The target was a DUF1795 domain-containing protein from Saccharophagus degradans.

Target sequence: MLRLLGLCIFIAFSPLCWGEPIALADGLMLDAEVAQKHKLTIKMEKVDTFGGLETLVGRVNGRLAYFVSAVPIDQPARKSVLWQRLSAELKRNSDQKRYTLLREGTVASEHAFDVEYKVVDYTQAGTRKIQIYYLLDASKSSYWVTATTVVVPELHATLARTNLLVSLLRPASP

Starting minibinder sequence: MSKLEKKVEELVDFFAMVYGRKIAHLGDEKLIEKKIREARKKVRKGLRKLLEEEEKKEKEEKQ

Predicted complex (target, then binder):
Amino acid sequence: MLRLLGLCIFIAFSPLCWGEPIALADGLMLDAEVAQKHKLTIKMEKVDTFGGLETLVGRVNGRLAYFVSAVPIDQPARKSVLWQRLSAELKRNSDQKRYTLLREGTVASEHAFDVEYKVVDYTQAGTRKIQIYYLLDASKSSYWVTATTVVVPELHATLARTNLLVSLLRPASP
Amino acid sequence: MSKLEKKVEELVDFFAMVYGRKIAHLGDEKLIEKKIREARKKVRKGLRKLLEEEEKKEKEEKQ
């Protein structure tokens, strides 16, 4: 009896009630205190006036630097098929029906995800787009995580930060 | 078009694509297109506000 009461009091006053996990998508979490430990300045923000669409906003030296959004993959497939679906989407949406692959690689996840990424460059409606696509793959779930930089010349620095951020993403629970 | 407006339009398309993937399961292409159009308006408004606030902070720091 007394031990249970003491535990409840400890939980109520402990840092564990601080820094609630950030949900990027259903079942995909980022622990705010872990992000802070790694010096990531991030906050979930609403990008519409009435809260319909949210994104993770990353800041560097107090300035807006990048956006990160996540979407669960509800029709699973082999990774090569998933990338082929994305490639087809990018070609359909681009002005020249093509895109440039600037970089690709993997991210060593701290958790159960196998992570591949591609950085793409294309034009849509006359506007240049530089986007980083992450395919997060795990036994129970897969996600598209997409990042974009606010300033194109900062792509290398943004990629390093978003790779770090993605490495820290975890499933909500078994 | 100003630098601010150009960046707003660049980012609107990013979020439109993200939103489109989130609602792809609806399966009705006409409905999806309508929802994306509505989302674009709201996202444009929110992004303009956010980027205007950033620009204001930058000017205050230079003074």
């Amino acid at each position: 009896m007394l031990r249970l009461l003491g535990l409840c009091i400890f939980i109520a006053f402990s840092p564990l009630c601080w820094g609630e996990p950030i949900a990027l998508a259903d079942g995909l979490m980022l622990d705010a205190e872990v992000a802070q430990k790694h010096k990531l300045t991030i906050k979930m923000e609403k990008v519409d006036t009435f809260g319909g669409l949210e994104t993770l906003v990353g800041r560097v030296n107090g300035r807006l630097a990048y956006f990160v959004s996540a979407v669960p993959i509800d029709q699973p497939a082999r990774k090569s098929v998933l990338w082929q679906r994305l490639s087809a989407e990018l070609k359909r949406n681009s002005d020249q029906k093509r895109y440039t692959l600037l970089r690709e690689g993997t991210v060593a996840s701290e958790h159960a995800f196998d992570v591949e990424y591609k950085v793409v460059d294309y034009t849509q409606a006359g506007t240049r787009k530089i986007q980083i696509y992450y395919l997060l793959d795990a036994s129970k779930s897969s996600y598209w995580v997409t990042a974009t930089t606010v300033v194109v010349p900062e792509l290398h620095a943004t990629l390093a930060r978003t790779n770090l951020l993605v490495s820290l993403l975890r499933p909500a629970s078994p | 078009m100003s630098k601010l407006e150009k960046k707003v339009e660049e980012l609107v398309d990013f979020f439109a694509m993200v939103y489109g993937r989130k609602i792809a399961h609806l399966g009705d292409e006409k409905l999806i297109e309508k929802k994306i159009r509505e989302a674009r308006k709201k996202v444009r408004k929110g992004l303009r506000k956010l980027l205007e606030e950033e620009e204001k902070k930058e000017k205050e720091e230079k003074q």

All structures and effects described here were computed, and none was measured in a laboratory.

## Trial 1: M17G

M17G removed the side chain of Met17, which lay in the binder's first helix against target Glu89. Compared with the starting design, the variant was predicted to bind better, and it became the reference. Gly17 hardly reached Glu89, and several binder contacts with target Leu53 and Val71 disappeared, so the contacts did not explain the gain.

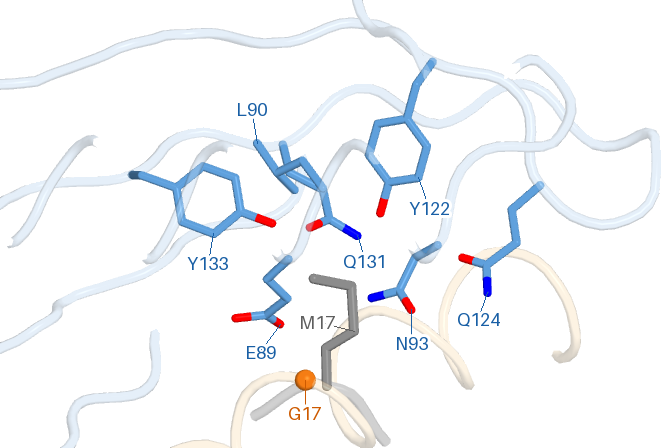
M17G near target Glu89, with the old side chain gray, the new residue orange and target residues blue. Throughout, dashed lines are the polar contacts of just the one model drawn; the discussion ignores those that don't recur across predictions.

## Trial 2: F14S/H25K

F14S/H25K replaced Phe14, which rested on target Thr146, Ala147 and Thr148, and His25, which grazed target Asp74. Predicted affinity held, and the reference was kept. Ser14 hydrogen-bonded to target Gln131 and Lys25 settled against Asp74, perhaps offsetting the lost ring.

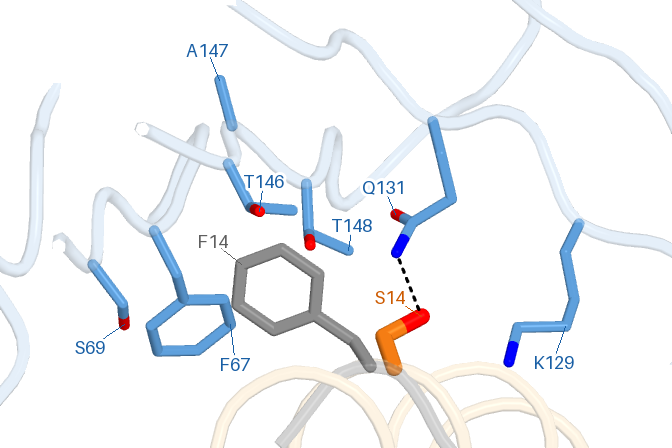
F14S beside target Gln131, Thr146 and Thr148.

## Trial 3: E9F

E9F put an aromatic ring in place of a glutamate that only brushed target Lys129. Computed affinity fell steeply, and the binder could not be placed reliably. So slight an original contact did not explain the loss.

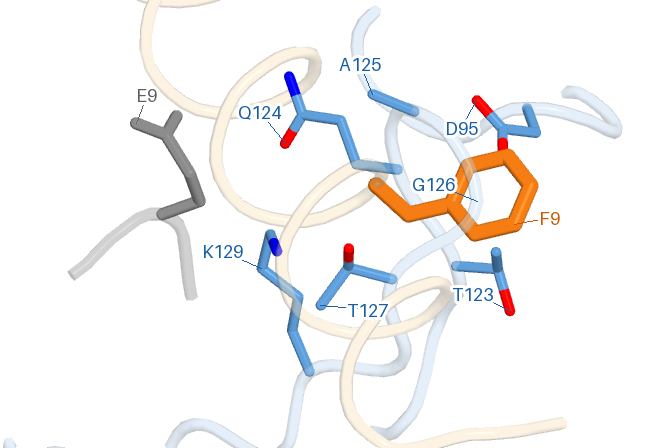
E9F overlaid on the reference pose, near target Thr127 and Lys129.

## Trial 4: L11F/L51V

L11F/L51V changed Leu11, seated on target Phe67, and Leu51, a second-helix residue at the fringe of target Leu64. The prediction gave the reference a large advantage. Phe11 touched both Phe67 and target Val150, while Val51 had no lasting contact. Either crowding at position 11 or valine's weaker helix propensity might have been responsible.

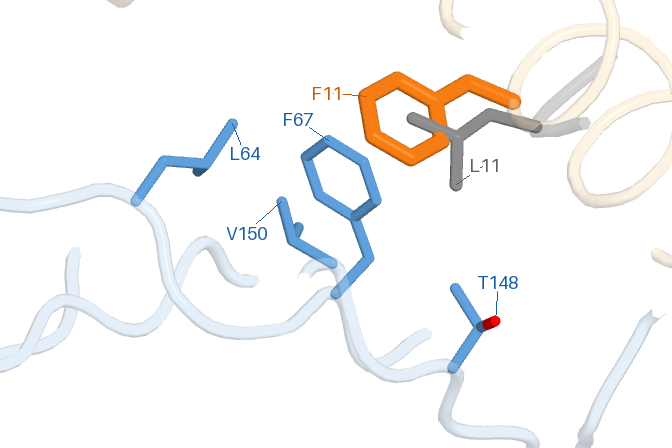
L11F beside target Phe67 and Val150.

## Trial 5: E9A/F15Y

E9A/F15Y trimmed Glu9, near target Lys129, and added a hydroxyl to Phe15, which lay against target Val47, Thr55 and Phe67. Modelled affinity decreased sharply relative to the reference, and no dependable complex emerged. Burying the hydroxyl may have been costly, although Glu9 had already proved sensitive alone.

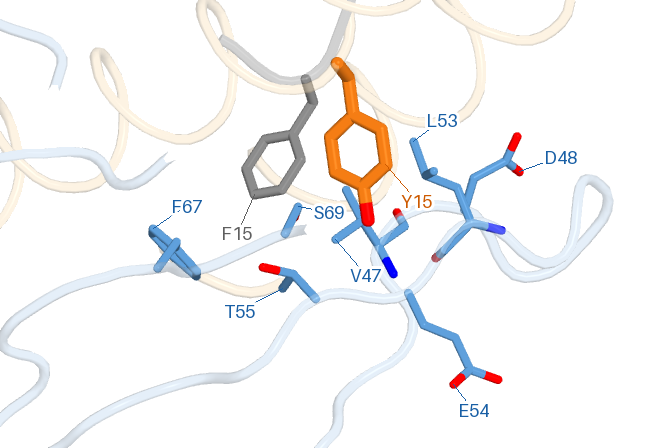
F15Y overlaid on the reference pose, near target Val47, Thr55 and Phe67.

## Trial 6: F15S/R21M

F15S/R21M removed the same Phe15 ring along with Arg21, which formed a salt bridge with target Glu89 and touched Trp144. The predicted association deteriorated. The binder shifted, leaving Ser15 scarcely touching target Ser69 and Met21 against target Leu86 and Trp144. Losing either the aromatic packing or the charge pair could have mattered.

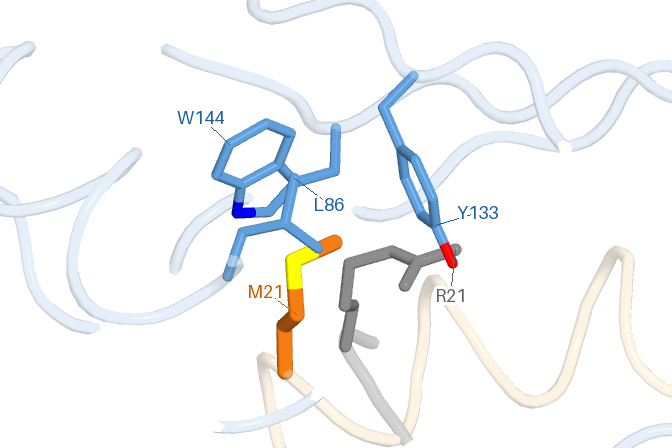
R21M near target Leu86 and Trp144, with the old binder overlaid on the new pose.

## Trial 7: F14D/L47I

F14D/L47I altered Phe14, on the target strand from Thr146 to Thr148, and binder Leu47, which met target Val47. The result was predicted to be a far poorer binder, with no well-defined placement. Since serine had been tolerated at position 14, burying a charge was a likelier cause than losing the ring, though Ile47 may have contributed.

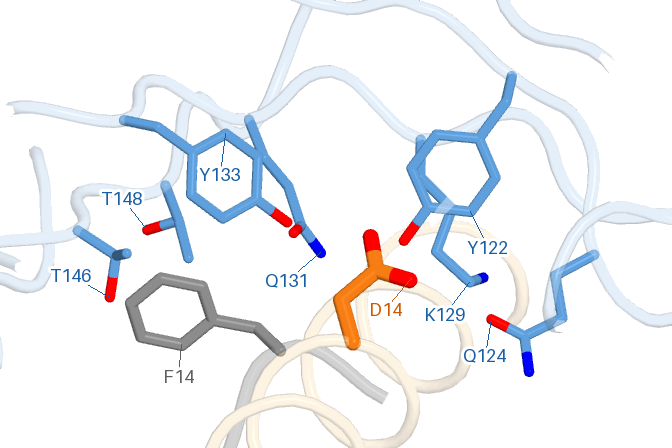
F14D overlaid on the reference pose, near target Gln131, Thr146 and Thr148.

## Trial 8: L11W/R40Q

L11W/R40Q enlarged Leu11, on target Phe67, and neutralized Arg40, which skimmed target Gln124. With these mutations, expected affinity fell. Trp11 spread across target Phe67, Thr148, Thr149 and Val150, while Gln40 made no consistent contact. As in trial 4, an aromatic side chain may have fitted this site less well than leucine.

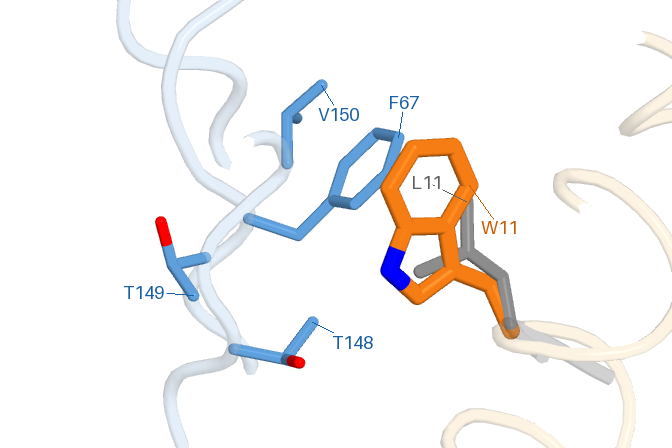
L11W beside target Phe67, Thr148, Thr149 and Val150.

## Trial 9: V18F

V18F enlarged a valine nestled against target Leu53 and Ser69. Predicted affinity dropped. Phe18 kept both contacts and added target Ala70 and Val71, suggesting that a compact fit mattered more here than wider coverage.

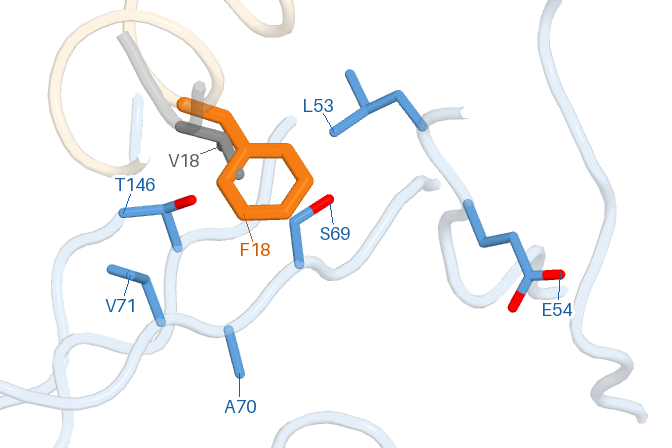
V18F among target Leu53, Ser69, Ala70 and Val71.

## Trial 10: L51H

L51H replaced a leucine in marginal contact with target Leu64. The computed comparison strongly favored the reference, and the variant's position was uncertain. The interface offered little explanation; Leu51 may instead have supported the binder's own fold.

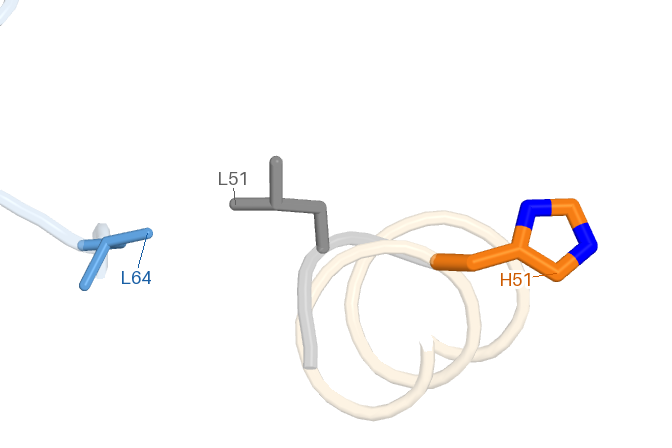
L51H overlaid on the reference pose, near target Leu64.

## Trial 11: D13E/F15W

D13E/F15W lengthened Asp13, which touched target Gln124 and paired with Lys129, and enlarged Phe15, on target Val47, Thr55 and Phe67. Predicted affinity increased, and both mutations joined M17G in the reference. Glu13 lay against Lys129 with a backbone hydrogen bond. Trp15 met target Phe50 and Leu53 and hydrogen-bonded to the Phe50 backbone, while binder Arg21 gained packing against target Val71 and Glu89. Either mutation could have supplied the benefit.

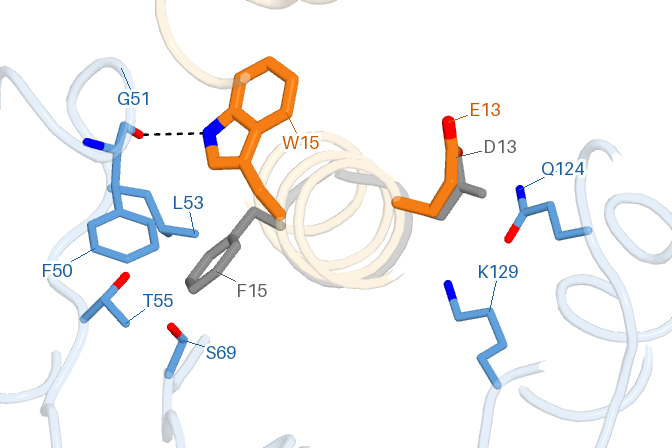
D13E/F15W with target Phe50, Leu53, Gln124 and Lys129.

## Trial 12: F14V/R21H

F14V/R21H shortened two well-connected residues. Phe14 covered target Phe67 and Thr146 through Thr148, while Arg21 touched target Val71 and Leu86, paired with Glu89 and hydrogen-bonded to Thr146. The modelled association deteriorated severely, leaving no credible pose. Histidine, shorter and mostly neutral, probably could not replace arginine, although the share due to Val14 was unknown.

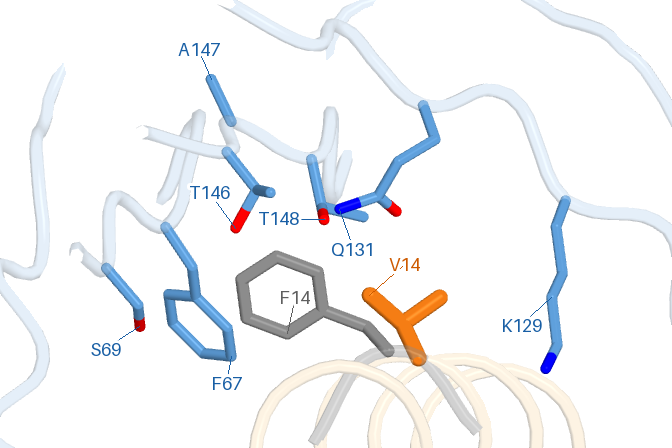
F14V near target Phe67, Thr146 and Thr148.

## Trial 13: R21I/E54S

R21I/E54S removed two salt bridges, from binder Arg21 to target Glu89 and from binder Glu54 to target Arg59. Glu54 had also touched target Arg63 and hydrogen-bonded to the Leu64 backbone. The variant was predicted to bind far more poorly and found no clear placement, plausibly because each helix had lost a polar anchor.

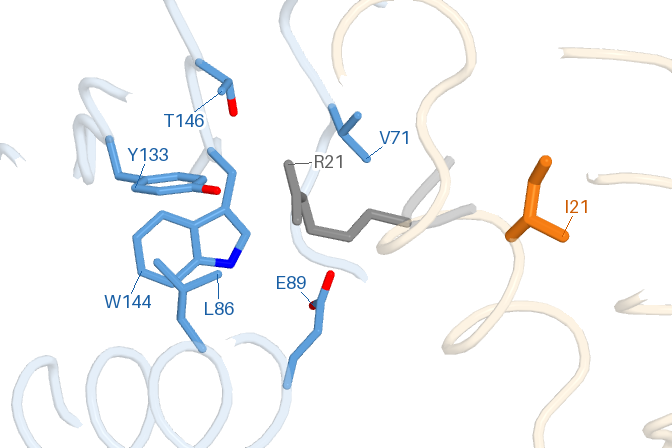
R21I overlaid on the reference pose, near target Leu86, Glu89 and Thr146.

## Trial 14: L50E/E54S

L50E/E54S again removed the bridge to target Arg59 and also replaced Leu50, which rested on target Leu64 and Phe67. Computed affinity fell sharply, with no reliable bound arrangement. A carboxylate probably suited this hydrophobic patch badly, but its effect could not be separated from that of E54S.

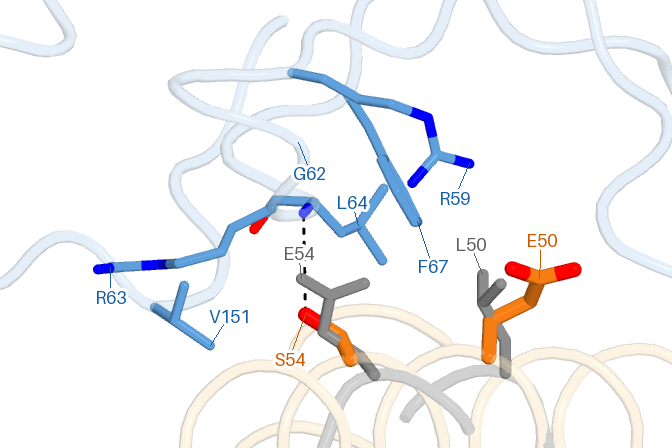
L50E/E54S near target Arg59, Leu64 and Phe67.

## Trial 15: V43L

V43L added one carbon to a second-helix side chain lying against target Phe50. Predicted affinity plunged, and the binding mode became uncertain. The site may have been too tight for leucine's longer, differently branched shape.

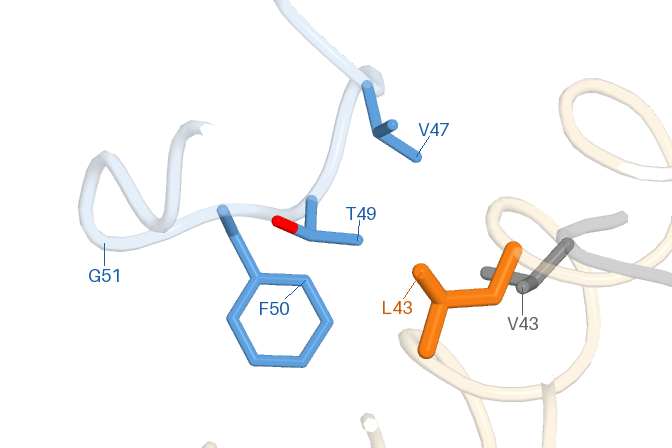
V43L beside target Thr49, Phe50 and Gly51.

## Trial 16: R21L

R21L changed only the arginine bonded to target Glu89 and Thr146. The reference held a large advantage in predicted binding. Leu21 reached target Leu86, Tyr133 and Trp144, while binder Lys22 lost its bonds to target Gly52 and Glu54. Hydrophobic packing apparently could not replace arginine's polar interactions, consistent with every other substitution here.

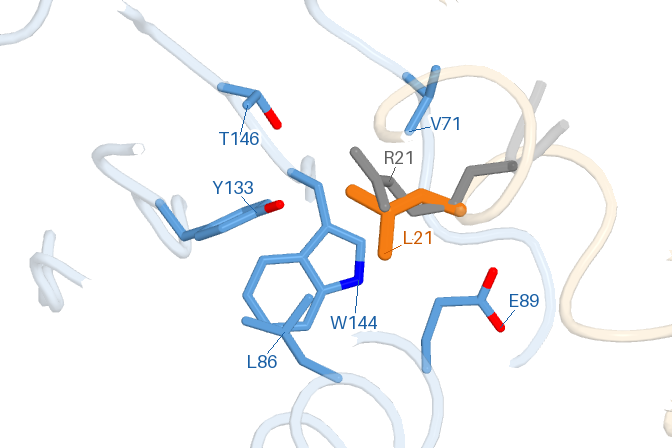
R21L among target Leu86, Glu89, Tyr133 and Trp144.

## Trial 17: L11F/L47M

L11F/L47M exchanged Leu11, on target Phe67 and Val150, and Leu47, on target Phe50 and Phe67. Modelled affinity decreased greatly. Phe11 traded Val150 for target Thr55, Met47 retained only Phe67, and binder Leu50 lost contact with that ring. Excess bulk at position 11 was again plausible, though not tested alone.

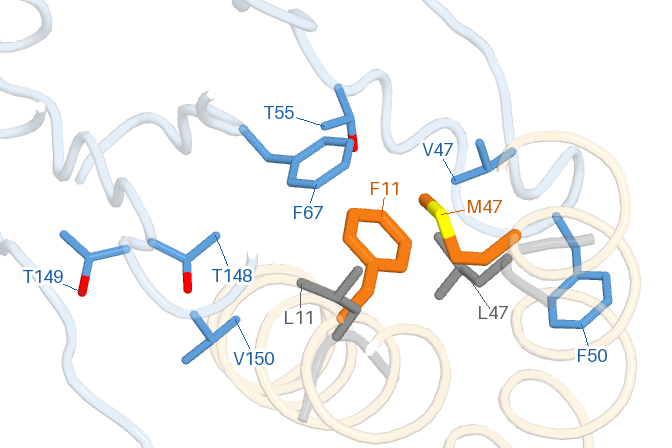
L11F/L47M near target Phe50, Thr55, Phe67 and Val150.

## Trial 18: V18L

V18L lengthened the valine that now touched target Leu53, Ser69 and Thr146. The predicted association weakened drastically, and no trustworthy pose remained. Together with V18F, this suggested that the site had little room for larger side chains.

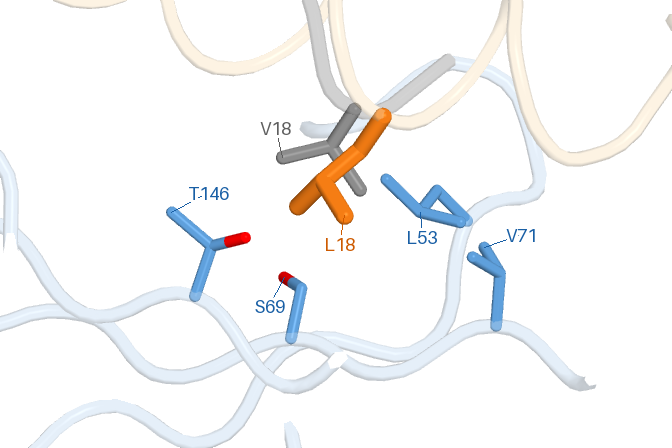
V18L near target Leu53, Ser69 and Thr146.

## Trial 19: W15F/A39F

W15F/A39F reverted Trp15, which engaged target Phe50 and Leu53, and enlarged Ala39, a second-helix residue with no regular target contact. The variant was predicted to bind better and became the reference. Phe15 gave up the backbone hydrogen bond but met target Phe50, Leu53, Thr55 and Phe67, while Phe39 reached target Gly51 and Leu53. The two rings, with binder Tyr19, probably enclosed Leu53 more fully, though neither mutation could be credited alone.

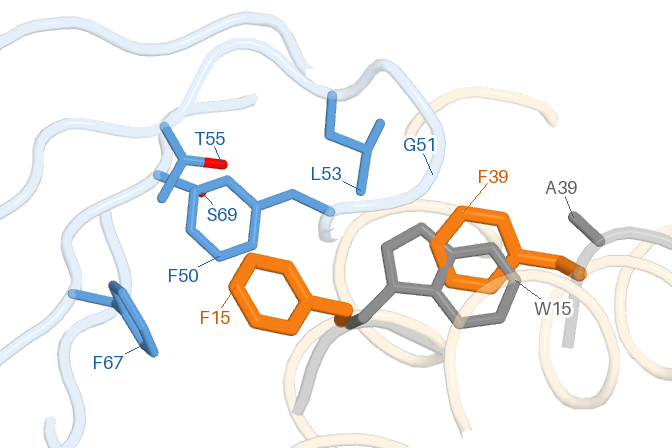
W15F/A39F with target Phe50, Gly51, Leu53 and Phe67.

## What the predictions favored

The best design carried D13E/M17G/A39F, with Phe15 restored. It had a confidently modelled interface and was predicted to bind far better than the starting design.

Final sequence: MSKLEKKVEELVEFFAGVYGRKIAHLGDEKLIEKKIREFRKKVRKGLRKLLEEEEKKEKEEKQ

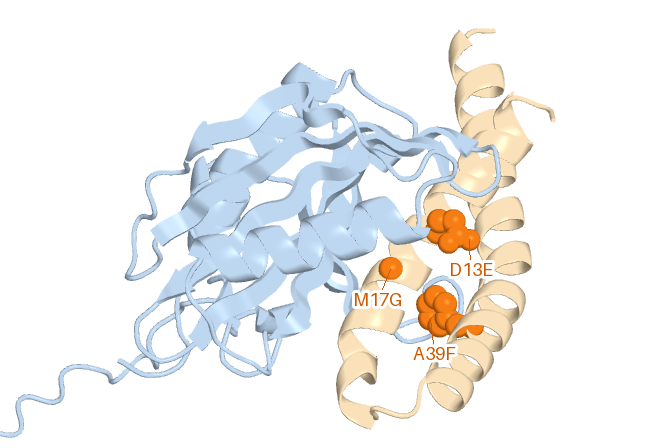
The final complex, with the target pale blue, the binder pale orange and side chains that differ from the start as orange spheres.

The predictions favored a closely fitted hydrophobic face over target Phe50, Leu53, Leu64 and Phe67. On the binder, this meant aromatic rings at positions 15 and 39, leucines at 11, 47 and 50, and compact valines at 18 and 43. Phe14 also packed extensively, although serine was tolerated there alongside H25K. Around this face, the preferred design paired binder Arg21 with target Glu89 and placed binder Glu13, Glu54 and Glu58 beside target Lys129, Arg59 and Arg63, respectively. Glycine was favored over methionine at position 17.

Single mutations argued against enlarging binder Val18 or Val43, making Arg21 hydrophobic, or assuming that the peripheral Glu9 and Leu51 could be changed freely. With less certainty, paired mutations argued against aromatic residues at position 11, acidic residues at 14 or 50, serine or tyrosine at 15, and removing the charge at 54.